# Varying a nanobody against an ABM domain-containing protein

The nanobody covers a mixed surface on its target, an ABM domain-containing protein. A loop rich in proline, valine and aromatic side chains lies between helices that present arginines and strands that offer both nonpolar and acidic groups.

Target sequence: MPECVAVITEHALLPVVPGREGEFEAAMQRAAPLVAASPGFVRLSVTRGVESPSTYLLVVEWERLEDHTEGFRRSAAYEDWRALLHEFYDPFPVVEHFAPVLDVRA

Starting nanobody: EVQLVESGGGLVQPGGSLTLSCAASGFTVSTSVTAWYRQAPGKKRELVAGIDQWGDTMYMDSVKGRFTISRDNAKNSVYLQMNSLRAEDTAVYYCARVVSSRIRIGILDHWGQGTLVTVSS

Structure prediction before any mutation:
């Protein structure tokens, strides 16, 4: 009965230069409000790789694909996001998007 | 089959310029992350510059302001314009498609044989 909002998932594995993980995590905390303020933002999570501790998983949920690819990516906030984070990556991340199929909660 | 073919290397004096080219086939550069790496003798391969599907670019600190990565979508090619070259830029330069998960985060699919850049007086 409740209407379901179909979100688009932005997914990126973030390869952080080994030894800079703590700086990166601090920079990400400063950067998160930039994407969170963007129109169409739903949620963000950043998780650290267990098997590869210098790799992080970025997941951002958007109301529409274009909110990320045309909205945030074209914004002044994106330039600030990039300035805070891009120094930490080797190589630059591959960004992909996923549409929902199944979401089961406990 | 994915292929990347680098060209444009050569011998150049300090302060000189070169343009490296990377011709890609088997994938589309405009929808991919492509990067230039270099390897000097006795050193590990290092990321030099990258360009993503949005055209956003990134550079290692020591080349920022001197090197420019770009692409030509019609030719499915990526370029590295190198200005104000220094002796420490001497290396074999490789073009690579960045993939997120294969053996290591990053470069795995292919890079070619590379193109040698030698900066000496």
């Amino acid at each position: 009965m409740p209407e379901c909002v179909a979100v688009i998932t932005e997914h990126a594995l973030l390869p952080v230069v080994p030894g800079r993980e703590g700086e990166f995590e601090a920079a990400m905390q400063r950067a998160a409000p930039l994407v969170a303020a963007s129109p169409g933002f739903v949620r963000l999570s950043v998780t650290r790789g267990v098997e590869s501790p210098s790799t992080y998983l970025l997941v951002v949920e958007w109301e529409r694909l274009e909110d990320h690819t045309e909205g945030f990516r074209r914004s002044a906030a994106y330039e600030d996001w990039r300035a805070l984070l891009h120094e930490f990556y080797d190589p630059f991340p591959v960004v992909e998007h996923f549409a929902p199929v199944l979401d089961v909660r406990a | 089959e994915v292929q990347l073919v680098e060209s444009g290397g050569g011998l150049v004096q300090p302060g000189g310029s070169l343009t490296l080219s990377c011709a890609a086939s088997g994938f589309t550069v405009s929808t991919s992350v492509t990067a230039w790496y270099r390897q000097a003798p006795g050193k590990k391969r290092e990321l030099v510059a990258g360009i993503d599907q949005w055209g956003d670019t990134m550079y290692m600190d020591s080349v920022k302001g001197r090197f420019t990565i770009s692409r030509d979508n019609a030719k499915n090619s990526v370029y590295l314009q190198m200005n104000s070259l220094r002796a420490e830029d001497t290396a074999v330069y490789y073009c690579a498609r960045v993939v997120s998960s294969r053996i290591r985060i990053g470069i795995l699919d292919h890079w070619g044989q590379g193109t040698l850049v030698t900066v000496s007086s």

Numbering is sequential along each chain, not an antibody scheme. Initially, binder V33, L47, M58, V98 and S100 rest against the loop bearing target P91, F92 and V94. Binder D52 and D56 pair with target R73, and D56 also with target R82.

All structures and binding outcomes here are computed predictions, not measurements. Each trial makes substitutions in the best design so far, called the parent.

## Trial 1: D56K and S100T

D56K with S100T yields a binder predicted to grip the target far less firmly than the parent. In CDR2, D56 forms salt bridges with target R73 and R82 and a hydrogen bond with Y78, while S100 in CDR3 touches target V94. The variant cannot be placed reliably. Lysine plausibly repels the arginines, although threonine may share the blame.

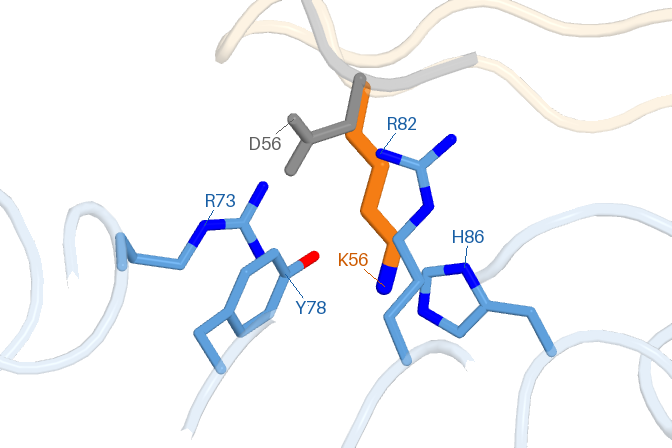
D56K overlaid on the parent's pose, with the old side chain gray, the new one orange, and target R73, Y78, R82 and H86 blue. The close-ups each come from a single predicted structure, whose polar contacts are dashed; the discussion ignores those that don't recur across predictions.

## Trial 2: M58V and S101Y

M58V and S101Y leave the nanobody a much weaker binder in the prediction. M58 in CDR2 lies against target H86 and F92, whereas S101 in CDR3 only grazes target L13. No dependable complex emerges. Valine may be too short to replace methionine, or tyrosine too bulky for its spot.

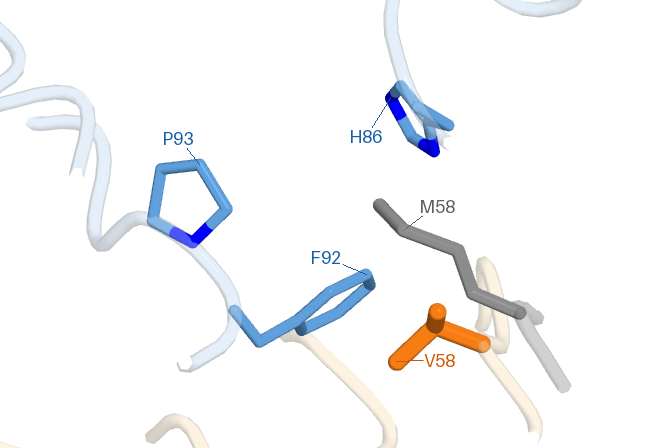
M58V beside target H86, F92 and P93.

## Trial 3: G50K

Relative to the parent, G50K is predicted to strongly disfavor complex formation. G50 in CDR2 sits just within reach of target F92, and the variant has no trustworthy binding geometry. Glycine lacks a side chain, so a long, charged replacement probably crowds this nonpolar region.

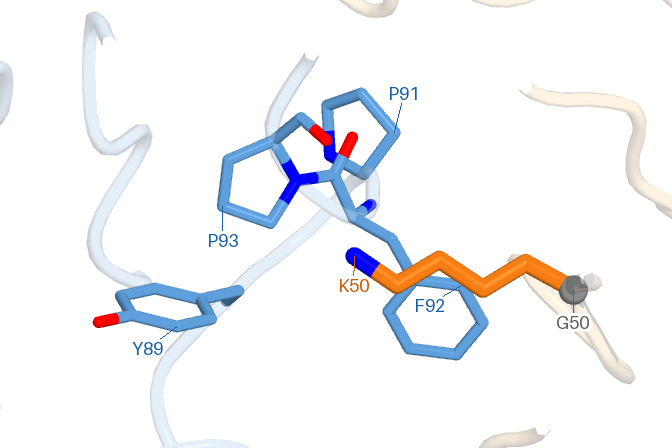
G50K overlaid on the parent's pose, near target Y89, P91, F92 and P93.

## Trial 4: D52F and T57E

D52F with T57E gives a binder expected to hold the target far less firmly. Both sit in CDR2, where D52 forms a salt bridge with target R73 and T57 a backbone hydrogen bond with target R82. The new contacts are uncertain. Phenylalanine puts a large ring in place of a small polar group, but its effect cannot be separated from glutamate's.

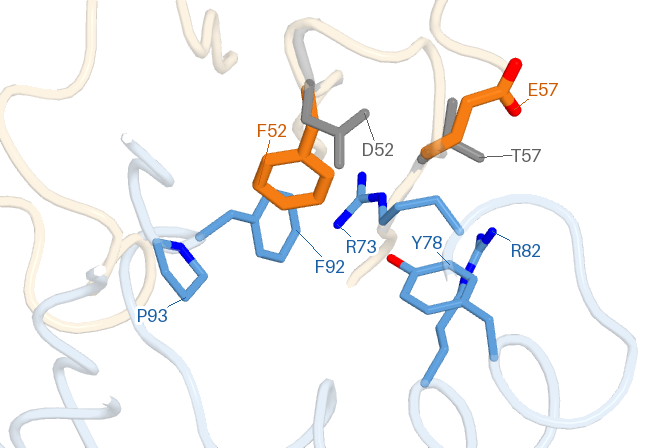
D52F and T57E overlaid on the parent's pose, near target R73, R82 and F92.

## Trial 5: G50Y and S100V

G50Y and S100V make for a much weaker predicted binder. In the parent, G50 skims target F92 and S100 meets target V94, but the variant finds no convincing fit. Taken with G50K, this suggests little room at position 50, though valine may contribute.

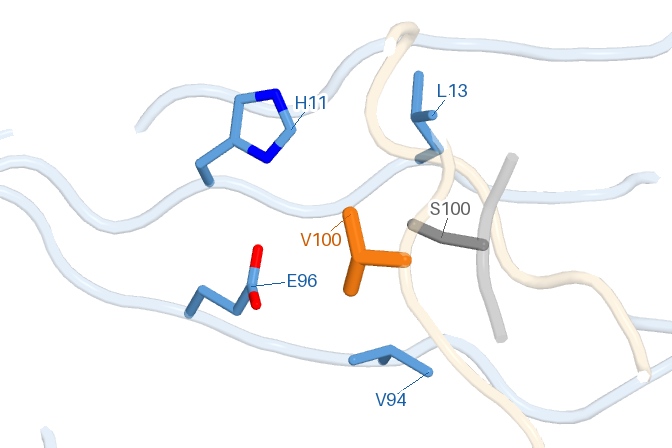
S100V overlaid on the parent's pose, near target L13, V94 and E96.

## Trial 6: M58L and S100N

Relative to the parent, M58L with S100N is predicted to favor complex formation. L58 keeps methionine's contacts with target H86 and F92 and adds Y89. N100 retains target V94 and reaches L13, while binder L108 settles against target P91. Broader packing may explain the gain, with neither substitution isolated. Both carry forward, replacing the starting design as parent.

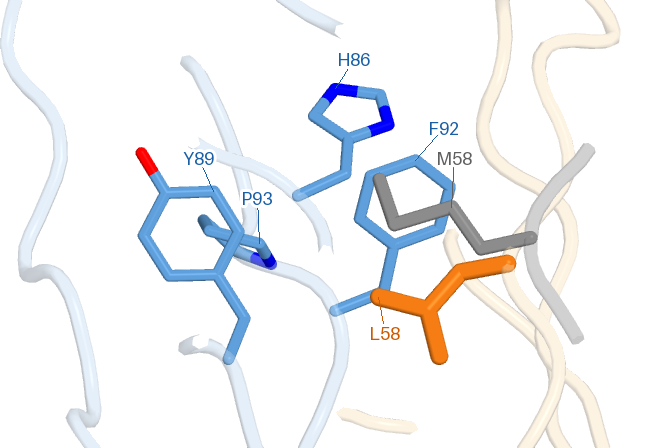
M58L among target H86, Y89, F92 and P93.

## Trial 7: V98I

V98I yields a binder with a far looser modelled grip than the parent. V98 in CDR3 nestles against target P91 and V94, and the variant cannot be positioned with confidence. Isoleucine is also nonpolar and only one carbon larger, which suggests a tight steric limit.

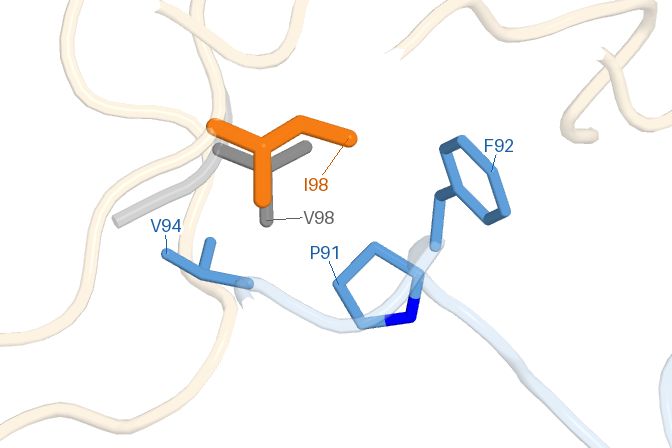
V98I beside target P91, F92 and V94.

## Trial 8: D56Y

D56Y leaves the nanobody a much weaker binder, as computed. Besides its bonds to target R73, Y78 and R82, the parent's D56 touches target F92. No reliable arrangement is found for the variant. This lone substitution suggests that a bulky neutral ring cannot replace a compact carboxylate between the arginines.

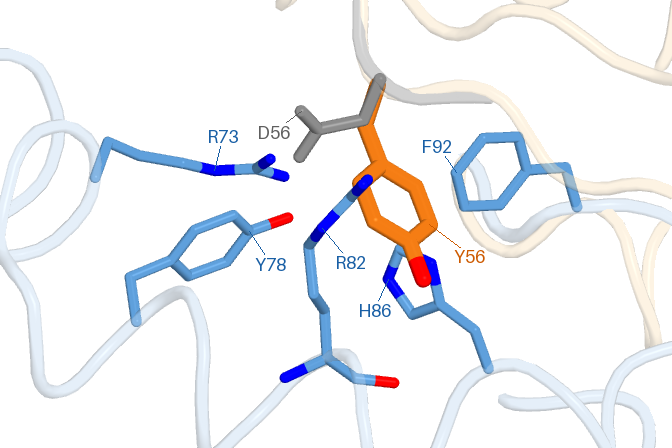
D56Y overlaid on the parent's pose, near target R73, Y78 and R82.

## Trial 9: V33Y and L58Q

Compared with the parent, V33Y with L58Q is expected to strongly disfavor binding. V33 in CDR1 contacts target F92 and V94, and L58 contacts target H86, Y89 and F92. The variant's placement is unresolved. Tyrosine may overfill its space, polar glutamine may suit the aromatic patch poorly, or both.

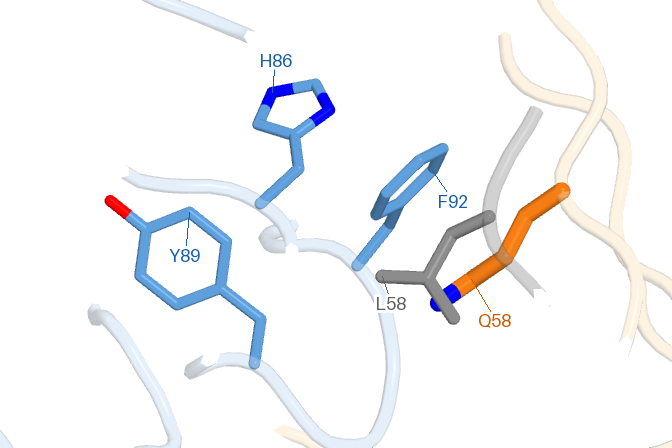
L58Q beside target H86, Y89 and F92.

## Trial 10: V33I and D52F

V33I with D52F produces a binder predicted to grip far less firmly. Both original side chains touch target F92, with V33 also meeting target V94 and D52 pairing with target R73. The variant lacks a credible bound structure. D52F again accompanies a large loss, but enlarging position 33 could also be responsible.

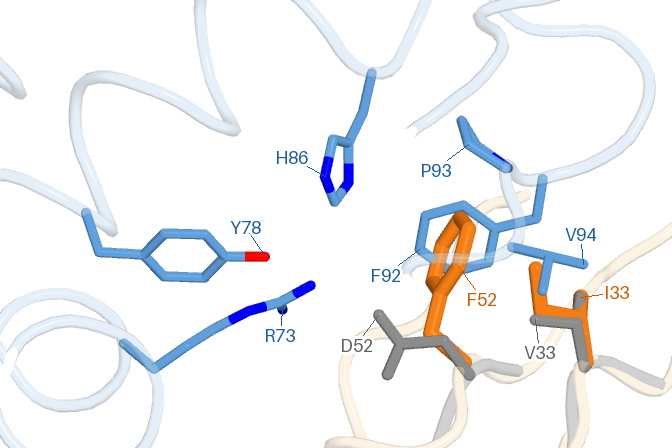
D52F and V33I overlaid on the parent's pose, near target R73, F92 and V94.

## Trial 11: I51F and D109M

I51F and D109M make the nanobody a much stronger predicted binder. Position 51 in CDR2 only brushes target F92, before and after. In CDR3, D109 has no steady partner on the target, whereas M109 rests on target P91, a reasonable match for a nonpolar side chain.

Elsewhere, binder Q53 gains packing against target V94 and V95, and binder N100 a hydrogen bond to target E96. Binder W54 leaves target T69 and H97, and D56 stops packing against target Y78. The benefit may come from this resettling, and neither substitution can take sole credit. Both carry forward.

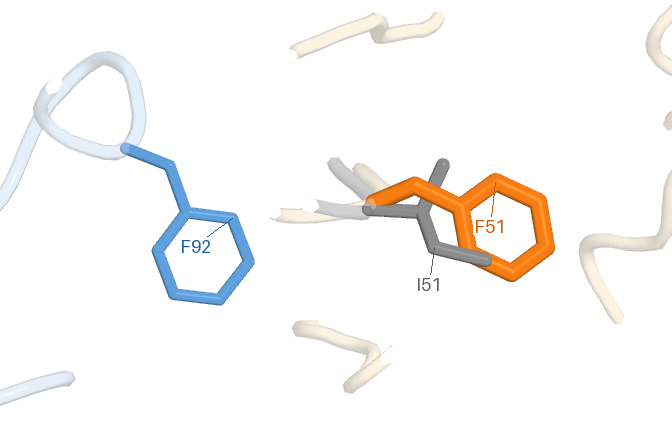
I51F near target F92.

## Trial 12: D52N

Relative to the new parent, D52N is computed to favor complex formation. N52 gives up the salt bridge with target R73 but stays against F92, and binder D56 gains contact with target H86. Since D56 already pairs with that arginine, a neutral group of aspartate's size may be easier to bury beside the aromatic ring. D52N joins the parent.

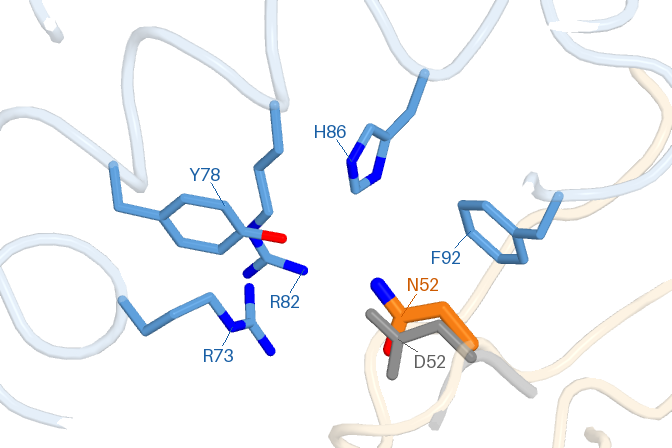
D52N with target R73, H86 and F92.

## Trial 13: V33L and V98F

V33L with V98F yields a binder expected to grip much less firmly. L33 keeps target F92 and V94, while F98 keeps target P91 but trades V94 for F92. Binder L47 shifts from target D90 to F92, and binder I107 and M109 pick up target P91. Meanwhile, binder N52 and Q53 lose target F92 and V94, respectively. The larger side chains may displace their neighbors.

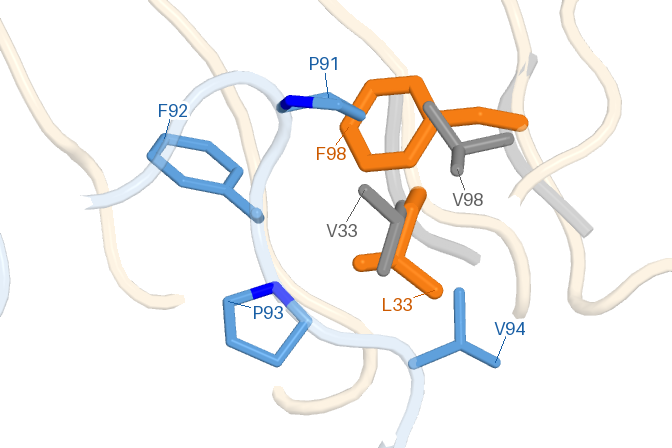
V33L and V98F against target P91, F92, P93 and V94.

## Trial 14: F51Y and L58Y

F51Y and L58Y leave a weaker binder in the prediction. Position 51 still only grazes target F92. L58, which in this parent packs against target F92 alone, adds H86 as tyrosine, and binder I107 reaches target L13. However, binder D56 loses target H86 and lies close to the like-charged target E79, which may outweigh the added packing.

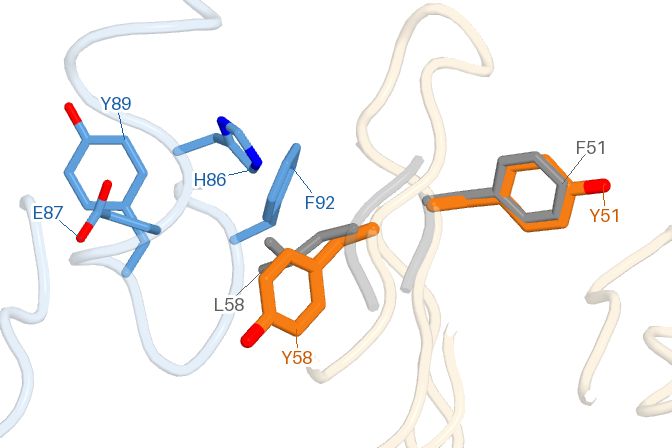
L58Y and F51Y near target H86, E87, Y89 and F92.

## Trial 15: T57L and I107W

Relative to the parent, T57L with I107W seems to leave predicted complex formation about unchanged. T57 lightly touches target R82 and F92, and leucine skims only the latter. In CDR3, I107 contacts target P15, while tryptophan also covers target L13, T55 and P91. The contacts do not explain why this brings no gain. The parent stays.

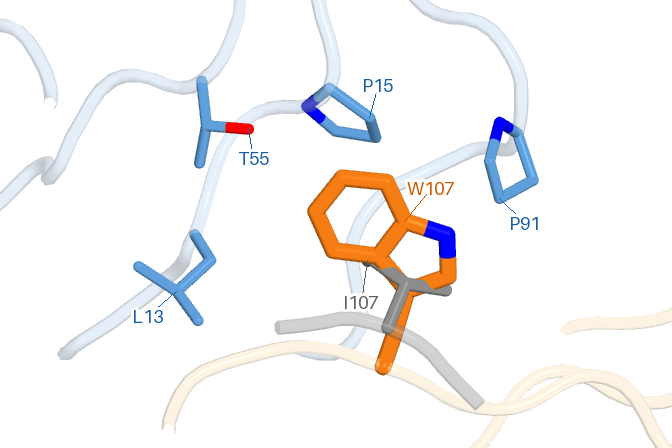
I107W against target L13, P15, T55 and P91.

## Trial 16: D56S and L58I

D56S with L58I gives a binder modelled to hold the target far less firmly. S56 forms a hydrogen bond with target R73 and touches R82, but both salt bridges and the bond to target Y78 disappear. I58 keeps target F92 and adds H86. Lost charge is the likeliest cause, consistent with D56K and D56Y, though isoleucine may also matter.

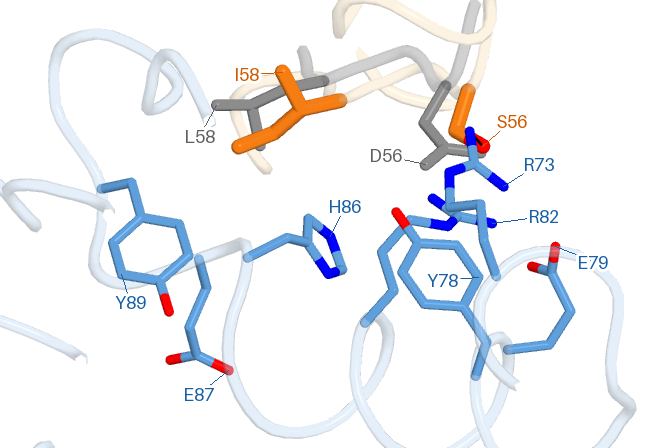
D56S and L58I near target R73, Y78, R82 and H86.

## The resulting design

The best design in the series combines I51F, D52N, M58L, S100N and D109M, and is predicted to bind far more strongly than the start.

Final sequence: EVQLVESGGGLVQPGGSLTLSCAASGFTVSTSVTAWYRQAPGKKRELVAGFNQWGDTLYMDSVKGRFTISRDNAKNSVYLQMNSLRAEDTAVYYCARVVNSRIRIGILMHWGQGTLVTVSS

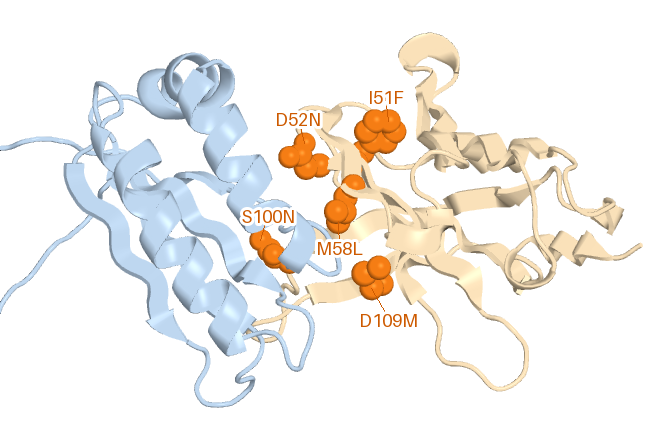
The whole final complex, with the target pale blue, the binder pale orange, and side chains that differ from the start as orange spheres.

## What this target wants from a binder

At the helices, the predictions favor aspartate at binder position 56, engaging target R73, Y78 and R82. Nearby, binder W54 covers target H68, R73 and V95, and position 52 does better with asparagine than with another aspartate.

Along the target's P91, F92 and V94, they favor compact nonpolar packing from binder V33, L58 and V98, with glycine at 50. Hydrogen bonds complete the interface, from binder Y37 to target D90, binder Q53 to the backbone of target V95, and binder N100 to target E96. Binder L58 and N100 are supported only as a pair, as are F51 and M109, neither of which packs steadily against the target in the final complex.

The predictions argue against removing the charge at binder position 56, putting a large side chain at 50, or enlarging 98. Extra bulk at 33 and phenylalanine at 52 also look unfavorable, though that evidence comes only from paired substitutions.